The target is a DUF6966 domain-containing protein from Burkholderiaceae.

Target sequence: MASVKEICSVLIRMSGLLLFCDLEDWACVLIQFANRVEEGCPVVRAEILRLFGGMGSLNDLVLHKDGHVLNDENEVFDALRERLYELIRDQLTLDSENR

Starting antibody Fv, numbered sequentially along each chain: VH: QVQLQESGPGLVKPSETLSLTCTVSGGPILAPFIFWGWIRQPPGKGLEWIGSILHRKLEVYNPSLKSRVTISVDTSKNQFSLKMNSMTAADTAVYYCARADLKEDPDNPSGFVLAFDYWGQGTLVTVSS VL: QSALTQPPSVSGAPGQRVAISCTGSSANVENSGDVHWYQQLPRTAPKLLIYGAKNRPSGVPDRFSGSQSGTSASLVITGLQPEDEADYFCQSVSTSTLISVFGTGTKVTVL

This is the structural model for those sequences.
């Protein structure tokens, strides 16, 4: 319960930054995941984790607006992205151990 | 200093559409983490949240009103608006626009708070009977 | 859809302590962030009084305090003043959908 609220909060805060930078498709993806995590869909965490791999992944995103890299916003986004990864990996580890 | 001012008709006929505008001054309407909301209060009664919008895309509505409400942003005028269809006498209320800043929760760094820290003066909308 | 339940009214003499409860269902409170509180003086717009259960914005006197446990939140006014006579509303916000719910409101009367 606490980790579900934290995952959802991180996804919503990341979505706000993405919307500010006109990355609407990414923002929509993260908002949809927030709703699905709240609903308890068991595969959703693995789907979120897959966002961190491959070309064009969440790890490739750098926030900019009007041709300028946004230093402070990227610092916040990077911290949130790292936290999201930790939360998802910890949940999957706990699920594996409890089987 | 951010200021909000509601404008629109004070009188609406039953079954017609209410259209209200909130003019924002003291800051740009497109800012990170800023939600713009509409809240109403029937005379002598409590507050009812209608909906909020982040930027131009993330719209959230009260489920009881969602089928007849639209909130939108006009960046060129630094305004956001409320449209509410099919007005009835039960919709007679003071309508407020307000700002909420999505902030880190000071007691839980991964959490957030979303509270309305700036409000307009409110505008009375009467649905004639 | 459910509102957060508050007592319709409370009263106290100047200098006394009053408390206002804000109670929701488990779904309204457990799946939401911390409760916020608003003060509405007669014929004025609401004003943010407490955010994140217990934090006071700049300019709010320390005689206003908030707390939250489980599905209940509380606003306490100590040293009650005549200017505290107003309506008080709590609010919760869903952490996943951002849907907002206000409480039913409490009128505070200073005797």
């Amino acid at each position: 319960m606490a980790s579900v609220k934290e995952i959802c909060s991180v996804l919503i805060r990341m979505s706000g930054l993405l919307l500010f930078c006109d990355l609407e498709d990414w923002a929509c993806v993260l908002i949809q995941f927030a709703n699905r995590v709240e609903e308890g869909c068991p595969v959703v965490r693995a789907e979120i984790l897959r966002l961190f791999g491959g070309m064009g992944s969440l790890n490739d995103l750098v926030l900019h607006k009007d041709g300028h890299v946004l230093n402070d916003e990227n610092e916040v986004f990077d911290a949130l992205r790292e936290r999201l990864y930790e939360l998802i990996r910890d949940q999957l580890t706990l699920d594996s151990e409890n089987r | 200093q951010v200021q909000l001012q509601e404008s629109g008709p004070g009188l609406v006929k039953p079954s017609e559409t209410l259209s209200l505008t909130c003019t924002v001054s003291g800051g740009p309407i497109l800012a990170p983490f800023i939600f713009w909301g509409w809240i109403r209060q029937p005379p002598g009664k409590g507050l009812e949240w209608i909906g909020s919008i982040l930027h131009r895309k993330l719209e959230v509505y009260n489920p009881s009103l969602k089928s007849r409400v639209t909130i939108s942003v006009d960046t060129s005028k630094n305004q956001f608006s409320l449209k509410m269809n099919s007005m009835t006498a039960a919709d007679t209320a003071v309508y407020y626009c307000a700002r909420a800043d999505l902030k880190e929760d000071p007691d839980n760094p991964s959490g957030f708070v979303l509270a309305f820290d700036y409000w307009g003066q409110g505008t009375l909308v009467t649905v004639s009977s | 859809q459910s509102a957060l339940t508050q007592p319709p009214s409370v009263s106290g003499a100047p200098g006394q302590r009053v408390a206002i409860s804000c109670t929701g269902s488990s779904a309204n409170v457990e799946n939401s962030g911390d409760v916020h509180w608003y003060q509405q003086l007669p014929r004025t717009a609401p004003k943010l009084l407490i955010y994140g259960a217990k934090n006071r914005p700049s300019g709010v006197p320390d005689r206003f305090s908030g707390s939250q446990s489980g599905t209940s939140a509380s606003l306490v006014i100590t040293g009650l003043q005549p200017e505290d006579e107003a309506d008080y509303f709590c609010q919760s916000v869903s952490t996943s959908t951002l849907i907002s719910v206000f409480g039913t409101g409490t009128k505070v009367t200073v005797l």

All structures and binding effects described here are computed predictions, and none has been measured.

## Round 1: Heavy-chain Ala31

The first swap, heavy-chain Ala31Trp, replaces a small CDR-H1 residue that only grazes target Phe20. Predicted affinity falls, and the starting design remains the running best. The variant cannot be placed reliably on the target, so its contacts are unknown. The bulky indole may need more room than this site offers.

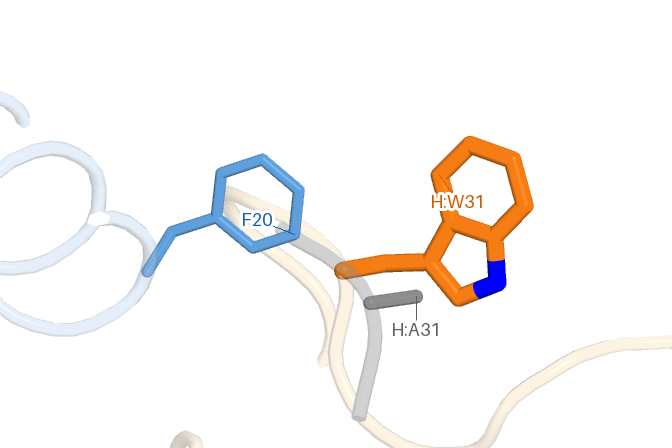
Heavy-chain Ala31Trp beside target Phe20, with the old side chain in gray, the new one in orange and the target in blue. Each close-up shows one of several predicted models, with close polar atoms joined by dashes; some don't hold up in repeat predictions, and the text doesn't count them.

## Round 2: Heavy-chain Pro32

Heavy-chain Pro32Val changes the neighbouring residue, which rests against target Phe20. Predicted affinity holds about level, and the swap is not kept. Valine reaches target Leu17 as well as Phe20, and heavy-chain Phe33 adds contact with target Gly16. Light-chain Glu30, however, loses its backbone hydrogen bond to target Lys5, which may offset the extra packing.

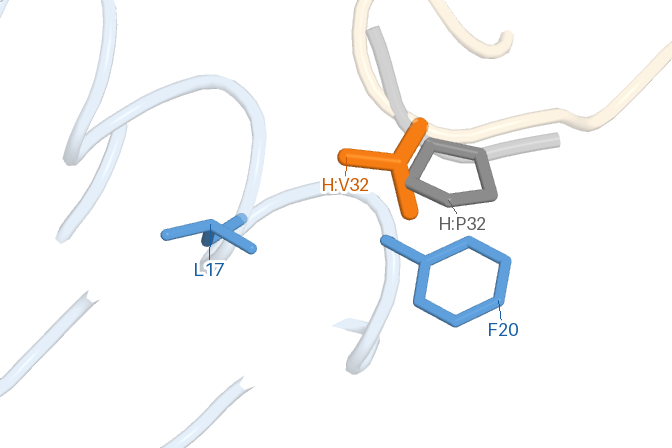
Heavy-chain Pro32Val with target Leu17 and Phe20.

## Round 3: Four loops at once

Heavy-chain Leu58Ile and Gly111Arg accompany light-chain Glu30Ser and Ser96Asn. Heavy-chain Leu58 lies against target Leu19 and Ile31, while heavy-chain Gly111 skims target Ser9 and Arg13. The backbone of light-chain Glu30 bonds to target Lys5, and light-chain Ser96 fits against target Cys8 and Glu38.

The modelled interface deteriorates, so all four are dropped. With no dependable structure, no single swap can be blamed.

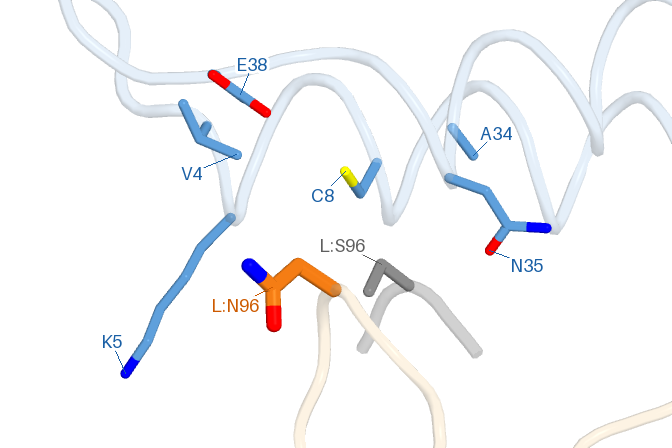
Light-chain Ser96Asn among target residues including Lys5, Cys8 and Glu38.

## Round 4: Aromatics and acids

This round combines heavy-chain Phe33Trp, Asn108Asp and Pro109Glu with light-chain Ser32Phe. Heavy-chain Phe33 covers target Arg13 and Leu17, while heavy-chain Asn108 has no stable partner. The backbones of heavy-chain Pro109 and light-chain Ser32 hydrogen-bond to target Arg13 and Lys5, respectively.

Predicted affinity scarcely moves, and the starting design stays. Tryptophan extends to target Gly16 and Val76 and bonds to the Arg13 backbone, while aspartate forms a salt bridge with target Lys5. The new glutamate and phenylalanine lose their predecessors' hydrogen bonds, so gains and losses plausibly cancel.

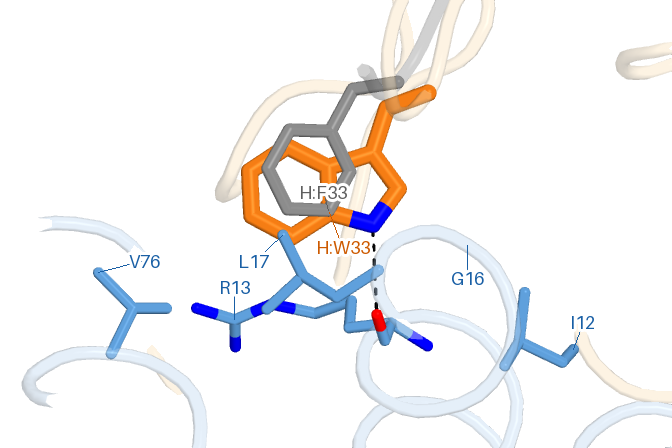
Heavy-chain Phe33Trp with target Ile12, Arg13, Gly16, Leu17 and Val76.

## Round 5: Branched and charged side chains

Heavy-chain Pro32Val and Pro106Glu join light-chain Glu30Arg and Thr95Ile. The first proline contacts target Phe20, and the second has no lasting contact. Light-chain Glu30 bonds through its backbone to target Lys5, and light-chain Thr95 only brushes target Lys5, Cys8, Ser9 and Ile12.

Predicted affinity rises, and all four swaps enter the running best. Isoleucine settles against target Lys5 and Cys8, and valine again adds target Leu17. Arginine preserves the backbone bond, the new glutamate stays unengaged, and heavy-chain Lys57 loses its salt bridge to target Glu24. Since Pro32Val alone is neutral, isoleucine's firmer packing is a plausible contributor, although its effect is not isolated.

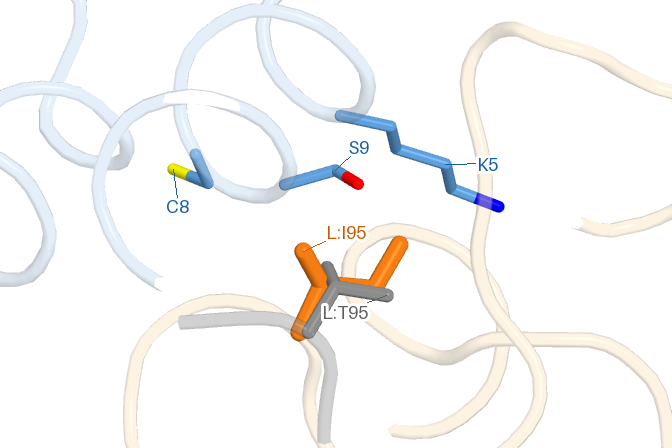
Light-chain Thr95Ile with target Lys5, Cys8 and Ser9.

## Round 6: Heavy-chain Leu54

Heavy-chain Leu54Ile reshapes a CDR-H2 residue that touches target Leu19. The modelled interface deteriorates, and leucine stays. No trustworthy binding geometry emerges. Because the two residues are isomers, shape is the likely issue: isoleucine branches closer to the backbone, where it may crowd the loop.

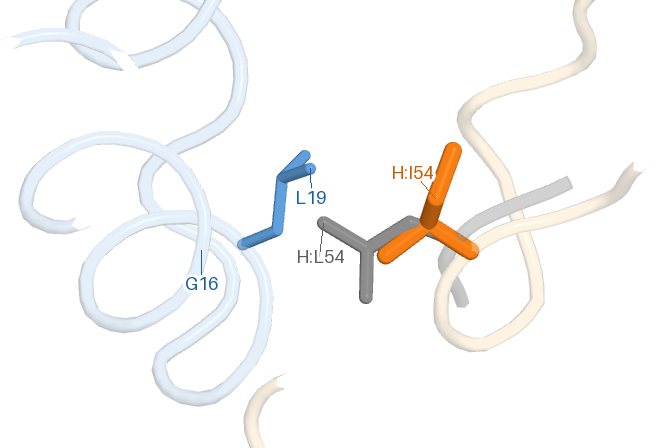
Heavy-chain Leu54Ile with target Gly16 and Leu19.

## Round 7: Heavy-chain Val60

Heavy-chain Val60Ile enlarges a residue with no consistent target contact. Predicted affinity is essentially unchanged, and the swap is set aside. Isoleucine does not engage the target either, which probably explains the result. Elsewhere, heavy-chain Lys57 regains its salt bridge to target Glu24, while heavy-chain Ser110 loses packing against target Glu6.

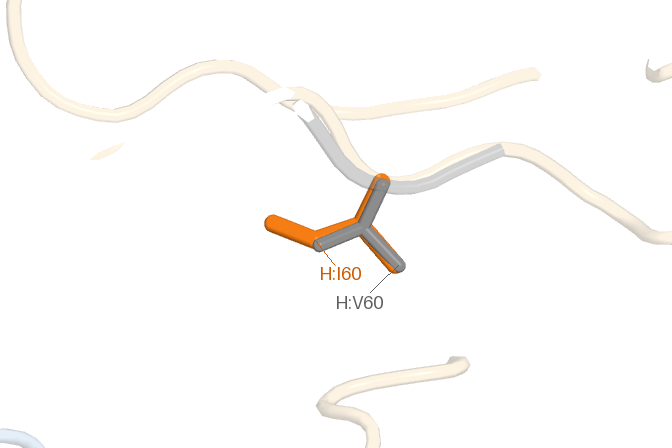
Heavy-chain Val60Ile, with no target residue near enough to draw.

## Round 8: Light-chain Ser94

Light-chain Ser94Arg replaces a CDR-L3 serine that just reaches target Glu38. The modelled interface improves, making this the running best. Arginine lies against Glu38 and forms a salt bridge with it, probably because it supplies the length and positive charge that serine lacks. Among other shifts, heavy-chain Phe112 gains contact with target Ile12, while heavy-chain Glu104 loses a salt bridge to target Arg13.

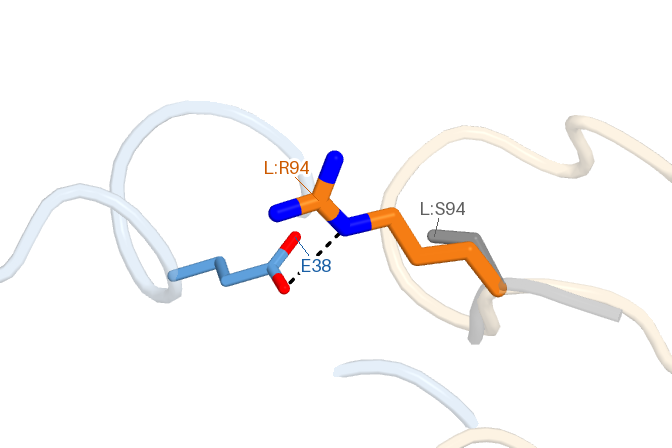
Light-chain Ser94Arg with target Glu38.

## Round 9: Heavy-chain Lys57

Heavy-chain Lys57Tyr removes a lysine that, in the running best, lies along target Glu24 and forms a salt bridge with it. Predicted affinity falls, so lysine is retained. Tyrosine touches target Leu19 and Glu24 and hydrogen-bonds to target Asp22. These neutral contacts apparently cannot replace a positive charge beside an acidic patch.

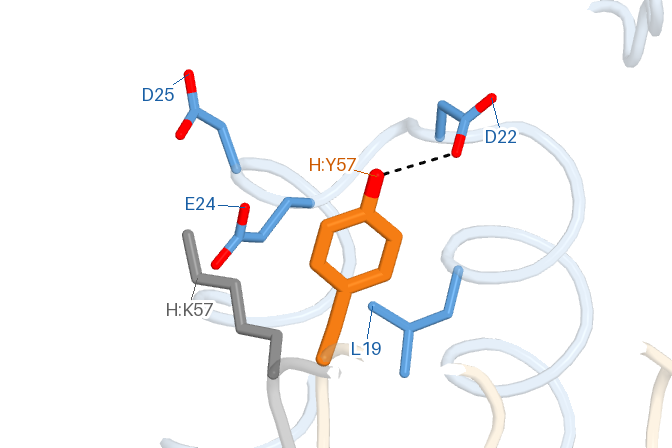
Heavy-chain Lys57Tyr with target Leu19, Asp22, Glu24 and Asp25.

## Round 10: Moving aspartates

Heavy-chain Ala31Asp, Leu58Phe and Asp105Asn come with light-chain Ser96Asp. Of the old heavy-chain residues, only Leu58 steadily engages the target, at Leu19 and Ile31. Light-chain Ser96 sits against target Cys8 and hydrogen-bonds to target Glu38.

Predicted affinity falls sharply, and the set is discarded. The complex is too uncertain to assign contacts. Repulsion between light-chain Asp96 and target Glu38 is one possible cause, and crowding by phenylalanine is another.

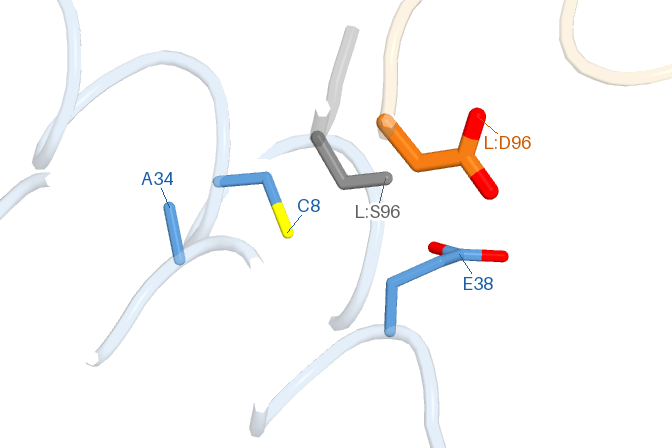
Light-chain Ser96Asp with target Cys8, Ala34 and Glu38.

## Round 11: Larger heavy-chain residues

The swaps are heavy-chain Ala31Leu, Phe33Tyr, His55Phe and Asp105Trp. The old alanine and aspartate lack stable partners, the phenylalanine covers target Arg13 and Leu17, and the histidine meets target Phe20.

The modelled interface deteriorates severely, leaving the running best unchanged. No reliable arrangement is available to explain why, although the combined bulk may disturb the loops.

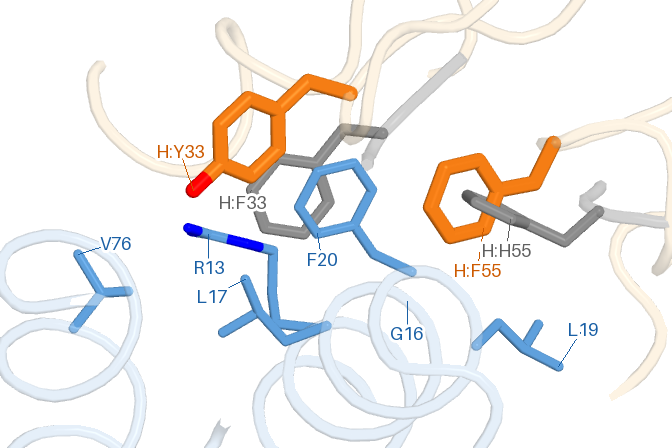
Heavy-chain His55Phe and Phe33Tyr with target residues including Arg13, Leu17, Leu19 and Phe20.

## Round 12: Both CDR3 loops

Heavy-chain Asp105Gln and Pro109His are paired with light-chain Arg94Lys and Leu98Tyr. The aspartate has no regular contact, and the proline grazes target Glu6. Light-chain Arg94 holds the salt bridge to target Glu38, and light-chain Leu98 leans on target Ile12.

Predicted affinity falls steeply, and none is kept. The new contacts cannot be established. Lysine preserves the charge, so altered shape or bulk may matter, but the effects cannot be separated.

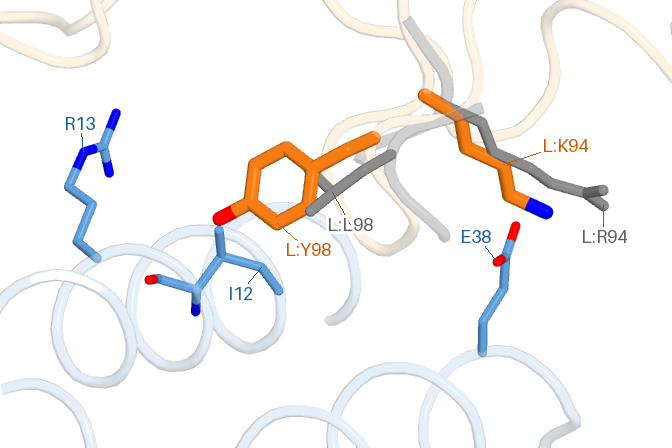
Light-chain Leu98Tyr and Arg94Lys in superimposed designs, with target Ile12, Arg13 and Glu38.

## Round 13: A stretch of CDR-L3

Light-chain Ile95Val, Ser96Thr, Thr97Pro and Leu98Val change consecutive residues. The old isoleucine contacts target Lys5, Cys8 and Ser9, and the serine meets target Cys8 and Glu38. The threonine skims target Asn35 and Glu38, while the leucine touches target Ile12.

The modelled interface deteriorates greatly, and the loop is left as it was. The variant has no well-defined placement. Shorter hydrophobic side chains could sacrifice packing, while proline could distort the backbone.

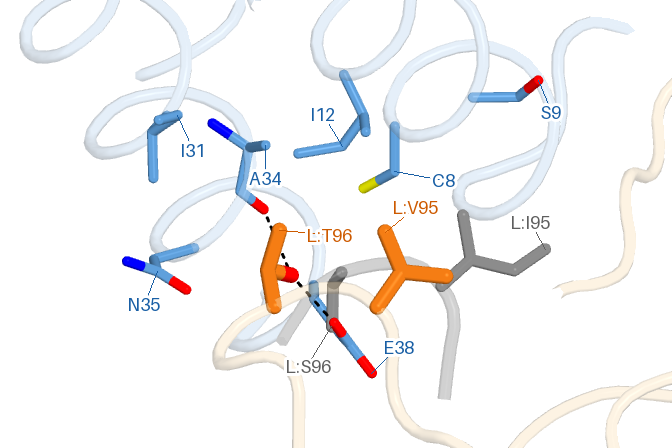
Light-chain Ser96Thr and Ile95Val with target residues including Cys8, Ser9, Ile12 and Glu38.

## Round 14: Heavy-chain Val32

Heavy-chain Val32Leu lengthens the side chain lying against target Leu17 and Phe20. Predicted affinity stays about the same, and valine remains. Despite some shifts elsewhere, leucine touches the same residues, suggesting that this hydrophobic patch accepts the extra size without rewarding it.

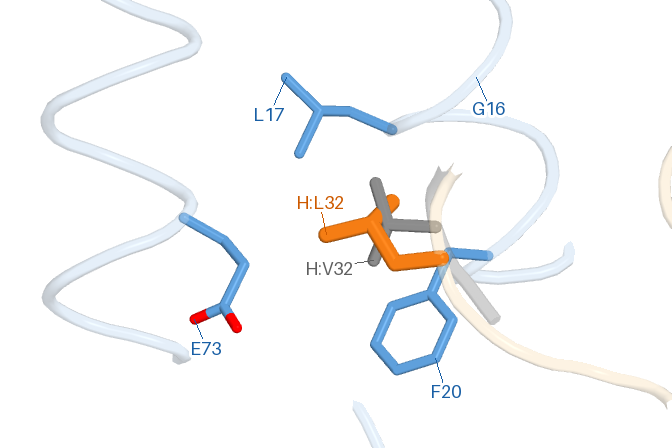
Heavy-chain Val32Leu with target Gly16, Leu17, Phe20 and Glu73.

## Round 15: Heavy-chain Gly111

Heavy-chain Gly111Leu adds a side chain where CDR-H3 only brushes target Ser9 and Arg13. Predicted affinity rises, and the swap joins the running best.

Leucine rests against target Lys5 and Glu6, whose charged tips sit on hydrocarbon stems that can support nonpolar packing. Heavy-chain Asn108 gains a hydrogen bond to target Glu6. Target Arg13 recovers its salt bridge with heavy-chain Glu104 and its bond to the heavy-chain Pro109 backbone. Leucine may therefore both fill space and settle the loop, outweighing the contacts that heavy-chain Ser110 loses with target Ala2 and light-chain Ile95 with target Lys5.

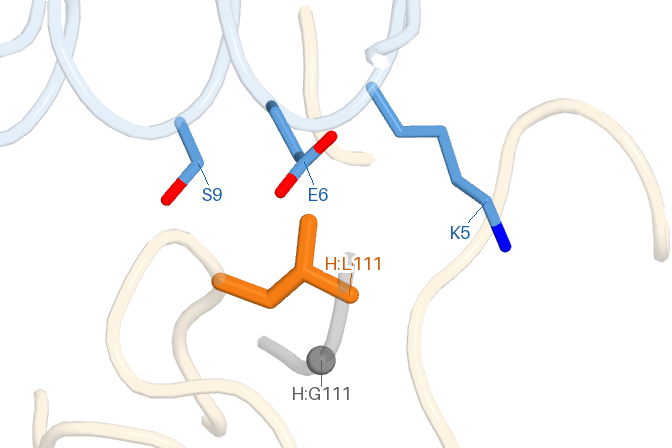
Heavy-chain Gly111Leu in superimposed designs, with target Lys5, Glu6 and Ser9.

## Round 16: Three acids and a tyrosine

Heavy-chain Leu102Glu and Leu111Asp accompany light-chain Ser32Tyr and Ser96Glu. The first leucine touches target Arg13, and the second target Lys5 and Glu6. The light-chain Ser32 backbone bonds to target Lys5, while light-chain Ser96 contacts target Cys8 and Glu38.

There is a large fall in predicted affinity, and all four are dropped. Heavy-chain Glu102 and Asp111 do form salt bridges, with target Arg13 and Lys5 respectively. However, tyrosine finds no steady partner, and light-chain Glu96 leaves target Cys8 and Glu38 for Lys5. The new charge pairs probably fail to repay the lost packing and hydrogen bonds.

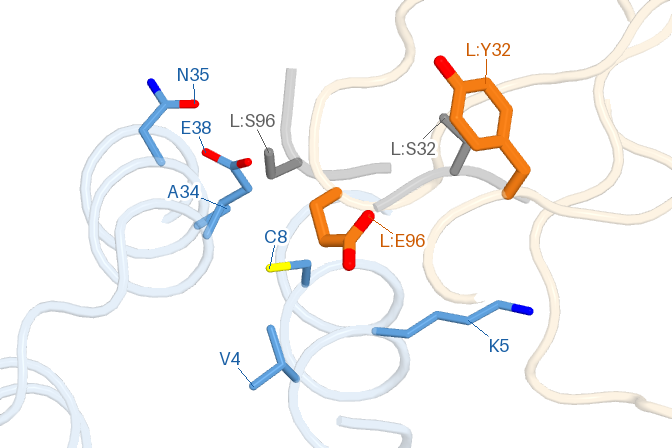
Light-chain Ser96Glu and Ser32Tyr with target residues including Lys5, Cys8 and Glu38.

## Round 17: Heavy-chain Pro109

Heavy-chain Pro109Tyr replaces a proline whose backbone hydrogen-bonds to target Arg13. The modelled interface deteriorates sharply, so proline stays. Tyrosine lies against target Glu6 and Arg83, and its backbone bonds to target Ser9 instead. The added packing does not explain so large a loss, but proline's rigidity may help hold the loop against target Arg13.

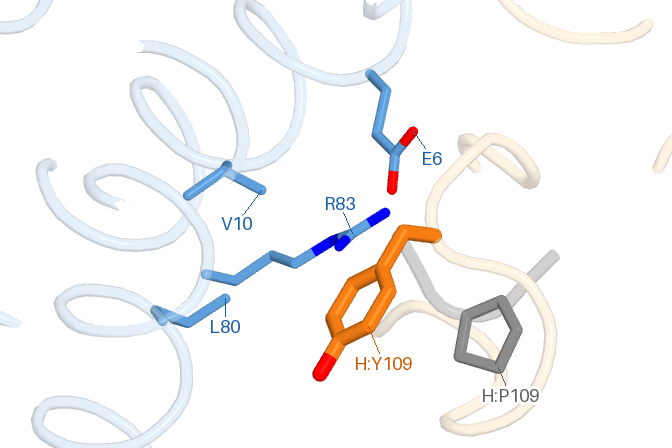
Heavy-chain Pro109Tyr with target Glu6, Val10, Leu80 and Arg83.

## Round 18: Heavy-chain Lys57 again

Heavy-chain Lys57Arg changes the residue paired with target Glu24. Predicted affinity shows little change, and lysine is kept. Arginine preserves that salt bridge, pairs with target Asp22 as well, and touches target Leu19. Taken with the tyrosine result, this suggests that positive charge matters more here than additional contacts.

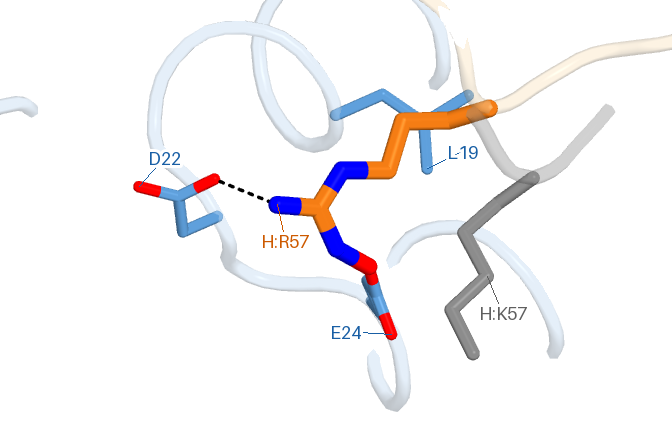
Heavy-chain Lys57Arg with target Leu19, Asp22 and Glu24.

## The resulting design

The overall best is the design from round 15, carrying heavy-chain Pro32Val, Pro106Glu and Gly111Leu with light-chain Glu30Arg, Ser94Arg and Thr95Ile. Its predicted affinity is far above that of the starting design, although confidence in the modelled interface is moderate.

Final sequence: VH: QVQLQESGPGLVKPSETLSLTCTVSGGPILAVFIFWGWIRQPPGKGLEWIGSILHRKLEVYNPSLKSRVTISVDTSKNQFSLKMNSMTAADTAVYYCARADLKEDEDNPSLFVLAFDYWGQGTLVTVSS VL: QSALTQPPSVSGAPGQRVAISCTGSSANVRNSGDVHWYQQLPRTAPKLLIYGAKNRPSGVPDRFSGSQSGTSASLVITGLQPEDEADYFCQSVRISTLISVFGTGTKVTVL

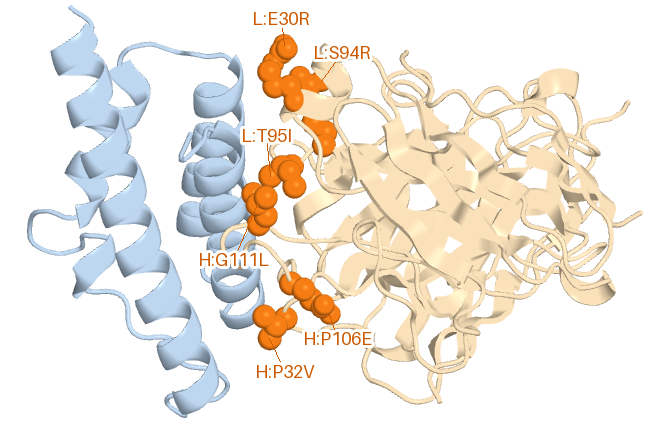
The whole final complex, with the target in pale blue, the binder in pale orange and side chains that differ from the start as orange spheres.

## What this target wants from a binder

The predictions favor nonpolar packing along the target's helices. Heavy-chain Val32, Phe33, His55 and Leu58 cover the patch around target Leu17, Leu19 and Phe20, while light-chain Ile95 and Leu98 meet target Cys8 and Ile12. Leucine is favored over glycine at heavy-chain position 111, against target Lys5 and Glu6. Around target Arg13, heavy-chain Leu102 and Phe112 supply packing, Glu104 a negative charge, and Pro109 and Ser110 backbone hydrogen bonds.

They also favor positive charges opposite target Glu38 and Glu24: arginine at light-chain position 94, and lysine or arginine at heavy-chain position 57, respectively.

The single swaps to avoid, on these predictions, are heavy-chain Ala31Trp, Leu54Ile, Lys57Tyr and especially Pro109Tyr. A small serine also appears safest at light-chain position 96, although its replacements are only tested alongside other swaps. Overall, the models favor filling loosely contacted positions while preserving existing packing and loop shape.